# Fitting a minibinder to a DinB-like protein

A tyrosine stood out on one helix of the target, a bacterial DinB-like domain-containing protein, its ring set among hydrophobic side chains near a cluster of histidines. An 85-residue minibinder was mutated against this surface, and each mutant was compared with its parent, the best design up to that point. All structures and binding effects described here were computed, and none was measured.

Target sequence: MDLKEFFLKQKEAIRGRTRQVTQLIRTEHMNWRPEKDALSVGEMLRHLWHSEEGVRRVALKGDFSYYEKRIPLGLRAVFGTPGPLEEELNQLERVHSETLAAVANFPPELWDEVRVREELGFRRKVAVILLGINEHEIHHRAQLMTYLRILGTPVPEAVARR

Starting binder: MKMSSEELLKEFKSVFRKVKRSDGADEDATAELRELVVEILESKDEDLKKEAREFINDQSFEDMIIILIVLFSALKEVKKRKKKK

Computed backbone of the complex, before any changes:
């Protein structure tokens, strides 16, 4: 199994477990946050798909403009106020599908290319940037599971293990 | 200059970790980080700039998404100030 095939299979497996968590989210959860300086449930959903969309562009195209264009709004405002739950979940699915397709079509020889933005200290291989998408989703999925437990919503044991 | 390079780097790292930990939800820390990055970018101390870049590059990528926005905001401000001079 080559690196591209491994990544695509890993991303599908990670998203499958993410769906098990997000299916437990209800509309009344969307504005809840554990403290003032934390993302709300809805902000976290929105953060996940915006981040994947931006990171994909950096990895596959060396294109930082997704972040560059959002500078005037501040970090919380950069991704905007969450929409309805269904709309945020639809964006999660759209961006996931687009990343799978884009990576499937990406030349395998370019996985060792280094994306550089020297004035920012950014220097990482395409492979590392892409794997960061999967790492990021696992990280926030764990936070969402914790949020749901605090809110009294049971989280399936199979998802909690990862 | 109010801070030495060593003090500026230490404060930059401290505030950077605050912004990361909050995923950017701590707006005061985020604004402070932007100001510290502007000060570092404008410094004549090339070792300070190198150390800040190395620190940023050593962070896990999953948390750099939010930090990239802060870095781009600071970079744009520095470029604007240079055009006025």
């Amino acid at each position: 199994m080559d690196l591209k095939e491994f990544f695509l299979k890993q991303k599908e497996a990670i998203r499958g477990r993410t769906r098990q968590v997000t299916q437990l989210i209800r509309t009344e959860h969307m504005n809840w946050r554990p403290e003032k300086d934390a993302l709300s449930v809805g902000e976290m959903l929105r953060h996940l798909w915006h981040s994947e969309e931006g990171v994909r562009r950096v990895a596959l195209k060396g294109d930082f403009s997704y972040y560059e264009k959002r500078i005037p709004l501040g970090l919380r405002a950069v991704f905007g106020t969450p929409g309805p739950l269904e709309e945020e979940l639809n964006q999660l699915e759209r961006v996931h599908s687009e990343t799978l397709a884009a990576v499937a079509n990406f030349p395998p020889e370019l996985w060792d290319e280094v994306r550089v933005r020297e004035e920012l200290g950014f220097r990482r291989k395409v492979a590392v940037i892409l794997l960061g998408i999967n790492e990021h989703e696992i990280h926030h999925r764990a936070q969402l599971m914790t949020y749901l437990r605090i809110l009294g919503t049971p989280v399936p044991e199979a998802v909690a293990r990862r | 200059m109010k801070m030495s390079s060593e003090e500026l780097l230490k404060e930059f790292k401290s505030v950077f970790r605050k912004v990361k930990r909050s995923d950017g939800a701590d707006e005061d820390a985020t604004a402070e980080l932007r100001e510290l990055v502007v000060e570092i970018l404008e410094s004549k101390d090339e070792d300070l700039k190198k150390e800040a870049r190395e620190f940023i590059n050593d962070q896990s990528f999953e948390d750099m998404i939010i930090i990239l926005i802060v870095l781009f905001s600071a970079l744009k401000e520095v470029k604007k100030r240079k055009k006025k001079k």

## 1. Ala25Leu

In a word, the prediction for alanine 25 to leucine was "worse". This binder loop residue had rested on target Asp37 and Ala38, its backbone hydrogen-bonded to Arg76. Leucine added target Leu39 but lost that bond, and binder Asp23 and Asp26 lost packing contacts. The extra bulk probably displaced the loop.

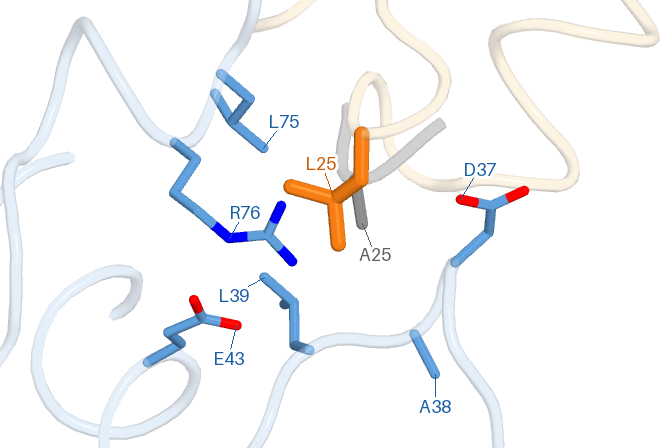
Ala25Leu is shown with target Asp37, Ala38, Leu39 and Arg76, the old side chain in gray, the new in orange and target residues in blue. Each close-up shows one of several predicted models, with close polar atoms joined by dashes; the text goes by what most predictions agree on, which may be fewer bonds.

## 2. Ala25Lys

With alanine 25 to lysine, the modelled grip weakened. Lysine formed a salt bridge with target Glu43, but approached the positive Arg33 and gave up both Ala38 and the bond to Arg76. One ion pair apparently could not repay the poorer fit.

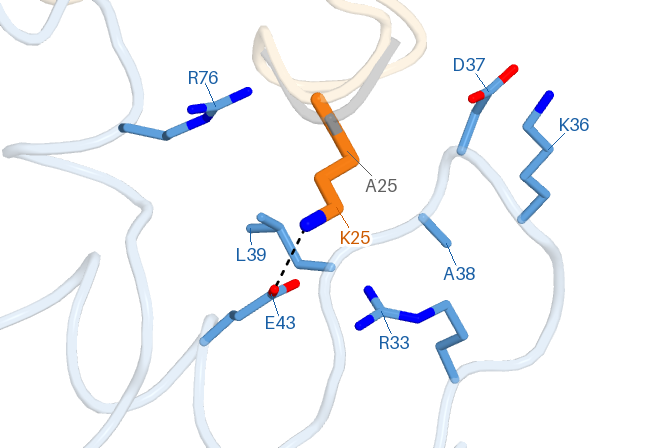
Ala25Lys is shown with target Arg33, Asp37, Glu43 and Arg76.

## 3. Glu27Asp, Phe61Asn, Ser73Phe

After glutamate 27 to aspartate, phenylalanine 61 to asparagine and serine 73 to phenylalanine, predicted binding stayed about the same. On the binder's fourth helix, position 61 traded packing against target Val55, Phe122 and Ile129 for hydrogen bonds to Arg124, Glu135 and the Val128 backbone. Phe73 settled on target Ile71, while position 27 still only grazed target Arg76. Gains and losses may have cancelled.

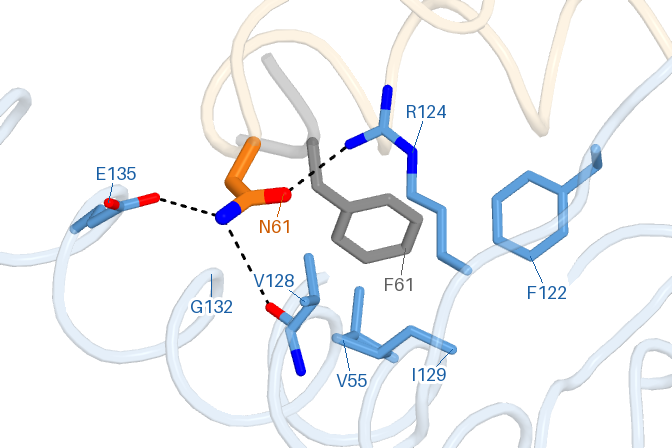
Phe61Asn is shown with target Phe122, Arg124, Val128 and Glu135.

## 4. Leu71Gly

The leucine 71 to glycine mutant was a keeper, predicted to bind far better, and became the parent. Leucine, on the fourth helix, had packed against target Leu120, which glycine hardly reached. Elsewhere, binder Asp23 gained target His140 and a hydrogen bond to Gln143, binder Phe61 shifted from target Ile129 to Ile133, and binder Glu62 escaped the like charge of target Glu135. The local contacts did not explain the gain, but removing the side chain may have let the whole binder settle differently.

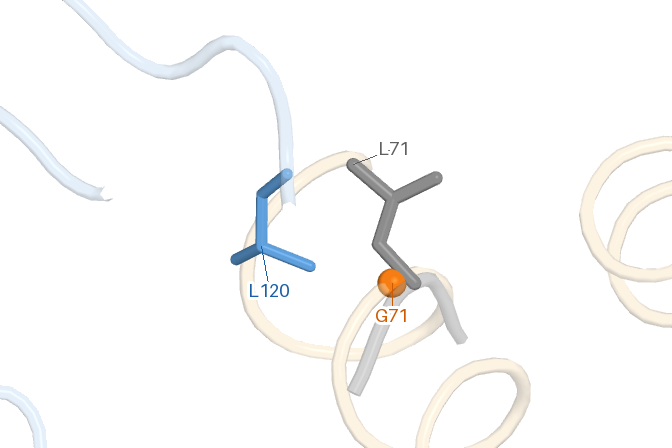
Leu71Gly is shown with target Leu120.

## 5. Ala25Lys, Asn57Arg, Phe61Tyr

Set against the new parent, the mutant combining alanine 25 to lysine, asparagine 57 to arginine and phenylalanine 61 to tyrosine was a weaker predicted binder. Asn57, on the third helix, had hydrogen-bonded to the backbone of target Gly121 and Arg123, and the longer arginine lost both bonds. Lys25 lost target Leu39, whereas Tyr61 kept phenylalanine's contacts. Positions 25 and 57 were the likelier causes, though their effects could not be separated.

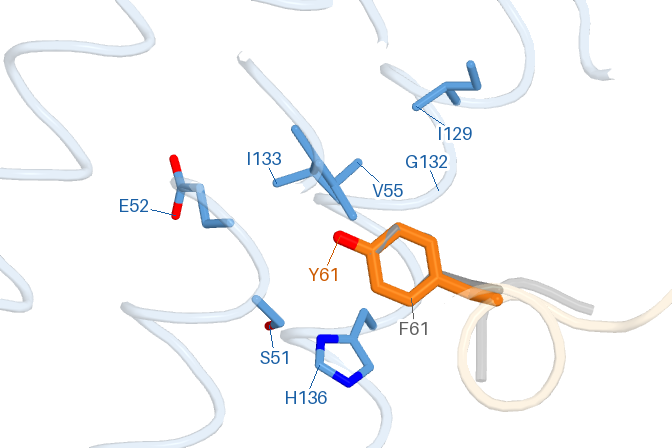
Phe61Tyr is shown with target Val55, Gly132, Ile133 and His136.

## 6. Asp26Asn

When aspartate 26 to asparagine was tested, computed binding held steady. In the binder loop, the neutral amide replaced a like-charge encounter with target Asp37 by a hydrogen bond. Binder Asp23, however, lost target His140 and Gln143, perhaps offsetting the benefit.

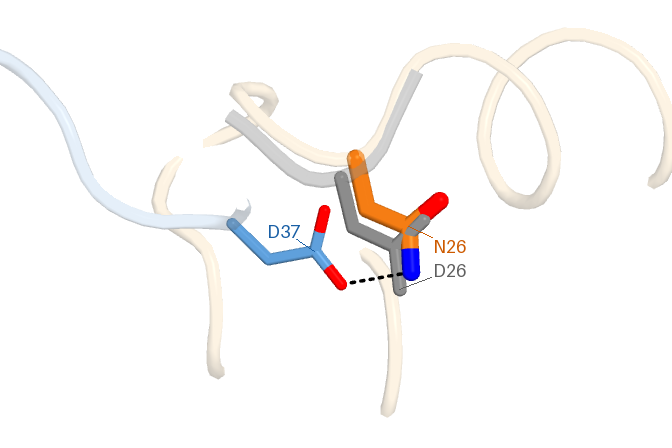
Asp26Asn is shown with target Asp37.

## 7. Glu27Lys, Asn57Leu, Leu68Ala

The predicted verdict on glutamate 27 to lysine, asparagine 57 to leucine and leucine 68 to alanine was "much worse". Charge reversal on the second helix broke the parent's salt bridge to target Arg76. Leu57, lacking an amide, lost the bonds to the target backbone. Leu68 had nestled among target Phe64, Tyr67 and Phe122, but alanine reached only Tyr67. Any of these losses could have contributed.

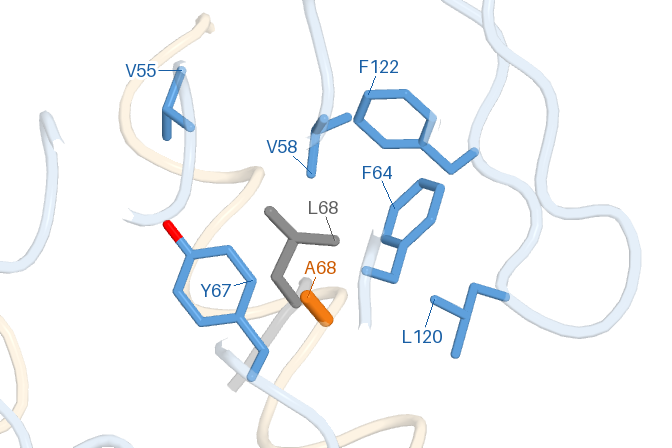
Leu68Ala is shown with target Phe64, Tyr67 and Phe122.

## 8. Phe61Met, Glu62Ser, Ile69Met

With phenylalanine 61 to methionine, glutamate 62 to serine and isoleucine 69 to methionine, the modelled grip was about the same. Serine lost glutamate's hydrogen bonds to target His47, His136 and His140. Met61 kept hydrophobic contact through target Val55, Phe122 and Ile129, and Met69 extended to target Phe79. Either the histidine bonds mattered little or the flexible methionines compensated.

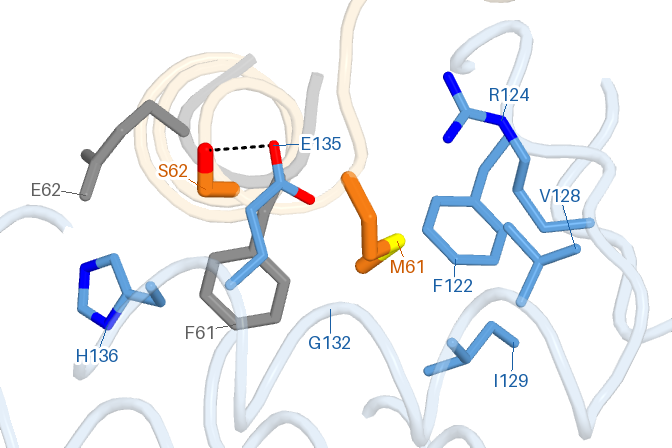
Phe61Met and Glu62Ser are shown with target Phe122, Ile129 and His136.

## 9. Ile56Val

After isoleucine 56 to valine, the binder was expected to bind as before. This third-helix residue hydrogen-bonded to target Arg124 through its own backbone, and the bond survived the loss of a methyl group.

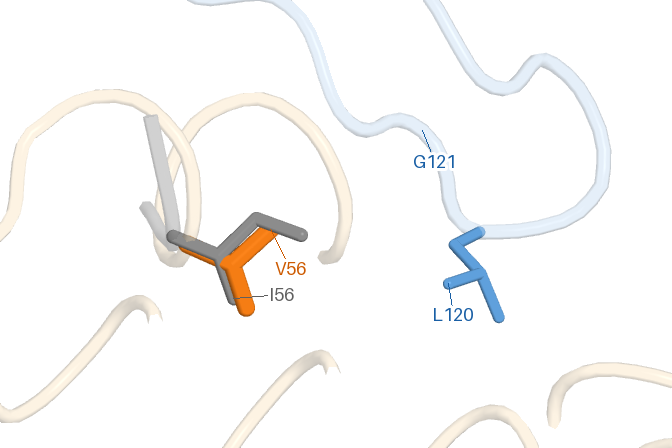
Ile56Val is shown with target Leu120 and Gly121.

## 10. Lys44Pro, Phe61Pro, Met64Leu

The mutant carrying lysine 44 to proline, phenylalanine 61 to proline and methionine 64 to leucine brought neither gain nor loss in predicted binding. Loop position 44 had no lasting target contact in either form. Pro61 left the patch around target Val55 and Ile133 for Val128 and Glu135, and Leu64 kept target Val55 and Phe122 but lost Arg124 and Ile129. Binder Glu62 exchanged its histidine bonds for a bond from its backbone to target Glu135.

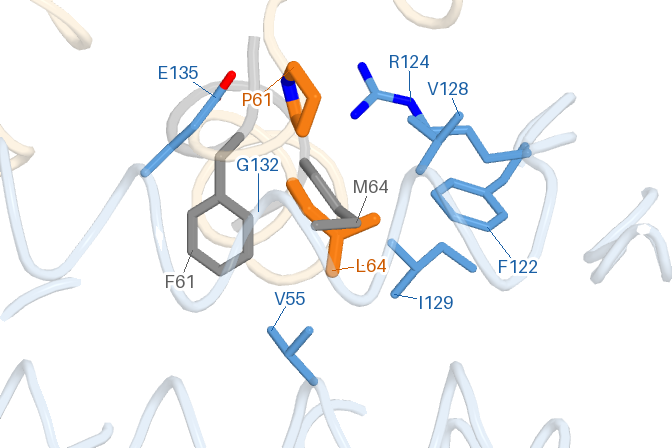
Phe61Pro and Met64Leu are shown with target Val55, Phe122, Val128 and Glu135.

## 11. Ser60Pro, Phe61Pro, Ile69Val

Compared with the parent, the mutant with serine 60 to proline, phenylalanine 61 to proline and isoleucine 69 to valine was a stronger predicted binder, and all three mutations were carried forward. Loop position 60 made little contact before or after, and Pro61 again met target Val128 and Glu135. Val69 retained target Tyr67, Leu75 and Val78 and added Pro72.

Proline restricts the backbone and often suits the start of a helix, so the pair may have steadied the entry to the fourth helix. Since Pro61 had also appeared in a neutral mutant, the gain could be credited only to the combination.

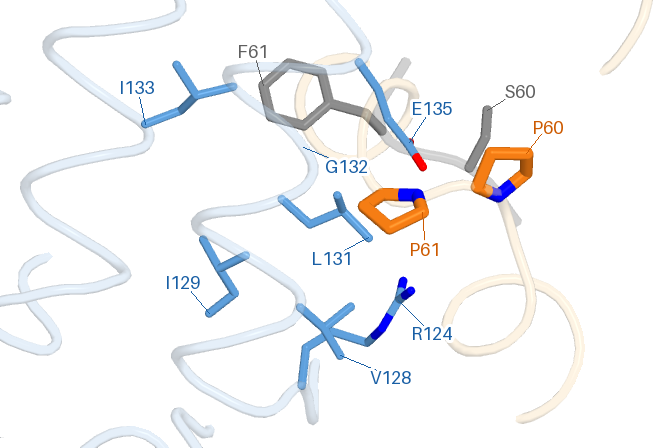
Ser60Pro and Phe61Pro are shown with target Arg124, Val128 and Glu135.

## 12. Asp26Asn

When aspartate 26 to asparagine was tested on this parent, modelled binding held level. The amide removed the like-charge pairing and still packed on target Asp37, this time without a hydrogen bond. The repulsion had evidently cost little.

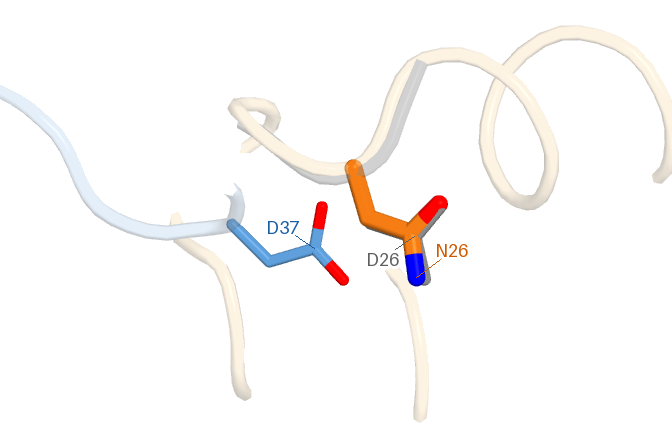
Asp26Asn is shown with target Asp37.

## 13. Asp26Asn, Met64Asp, Ser73Ala

"Neutral" summed up the prediction for aspartate 26 to asparagine, methionine 64 to aspartate and serine 73 to alanine. Asn26 hydrogen-bonded to target Asp37, and position 64 exchanged packing on target Ile129 for a salt bridge with Arg124. Ala73 lost serine's bond to the backbone of target Pro72, and binder Lys79 lost its salt bridge to target Glu119. The new polar contacts seemed merely to replace old ones.

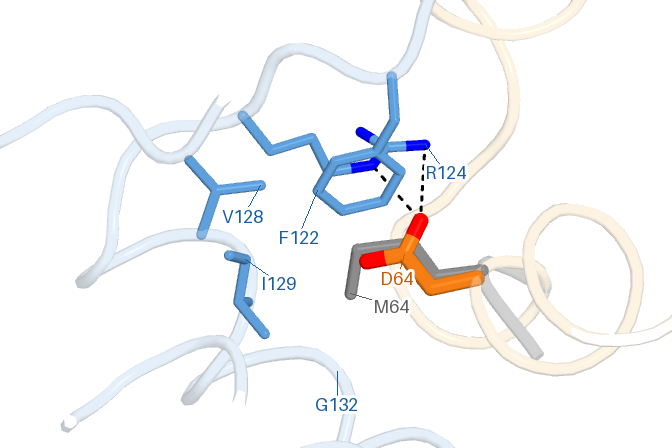
Met64Asp is shown with target Phe122, Arg124 and Ile129.

## 14. Asp26Tyr

With aspartate 26 to tyrosine, the predicted grip loosened. Tyrosine still packed on target Asp37 but found no new partner, and binder Glu62 lost target His139. The contacts gave no clear explanation. Because asparagine had been tolerated, bulk was a likelier cause than loss of charge.

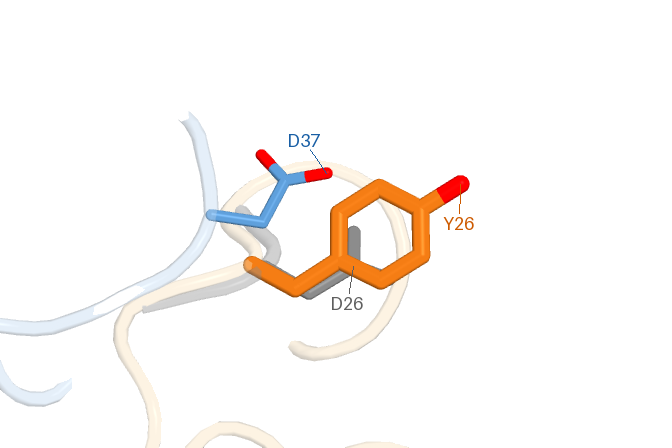
Asp26Tyr is shown with target Asp37.

## 15. Ala25Ile, Leu41Phe, Ile56Tyr

After alanine 25 to isoleucine, leucine 41 to phenylalanine and isoleucine 56 to tyrosine, the binder was expected to bind more loosely. Each larger residue added contacts: Ile25 with target Arg76, Phe41 on the second helix with target Leu120, and Tyr56 with the backbone of target Leu120 and Gly121. Yet binder Glu27 lost its salt bridge to target Arg76, and binder Glu62 its bond to target Glu135. Crowding at position 25 would fit the earlier results, though it was not isolated here.

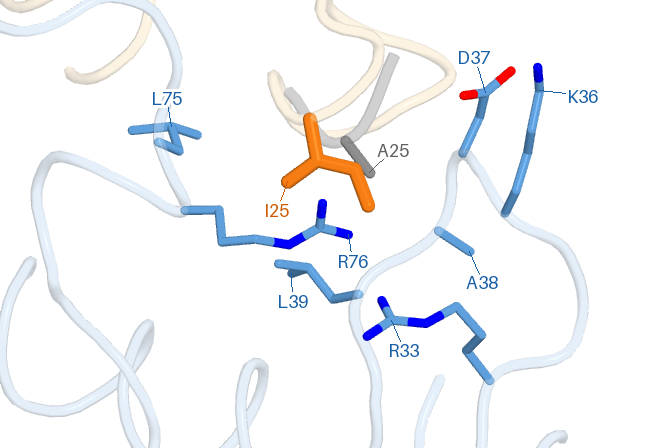
Ala25Ile is shown with target Asp37, Ala38, Leu39 and Arg76.

## The resulting design

Mutant 11 was the best overall, carrying Ser60Pro, Phe61Pro, Ile69Val and Leu71Gly. It was predicted to bind far better than the starting design, with a confidently modelled interface.

Final binder: MKMSSEELLKEFKSVFRKVKRSDGADEDATAELRELVVEILESKDEDLKKEAREFINDQPPEDMIIILVVGFSALKEVKKRKKKK

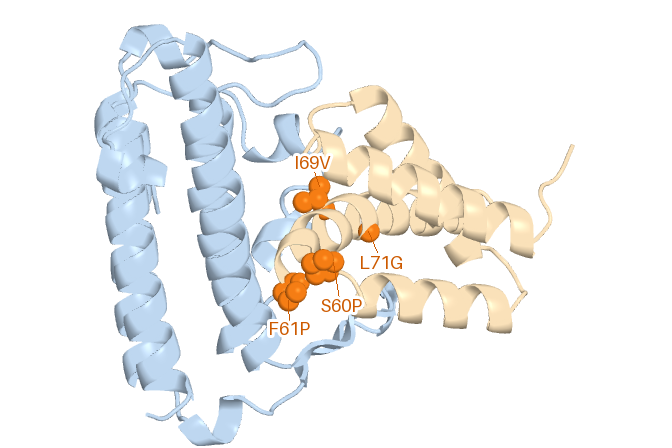
The whole complex is shown with the target in pale blue, the binder in pale orange and side chains that differ from the start as orange spheres.

## What the target wanted

The predictions favored a hydrophobic face on the binder's fourth helix. Ile65, Leu68, Val69 and Phe72 surrounded target Tyr67, with Leu68 also reaching target Phe64 and Phe122, and Ile66 covering target Leu75. Glycine in place of leucine at binder position 71 gave the largest predicted gain, and prolines at 60 and 61 were favored together with valine at 69.

Around that core, the best model used short polar groups and complementary charge. Binder Asn57 bonded to the backbone of target Gly121 and Arg123, and binder Glu27 paired with target Arg76, although both were altered only in combinations.

In the loop facing target Asp37, the predictions favored alanine at binder position 25 and aspartate or asparagine at 26. Bulk there was the main thing to avoid: every mutant with a large residue at either position was predicted to bind worse, even when it made new contacts.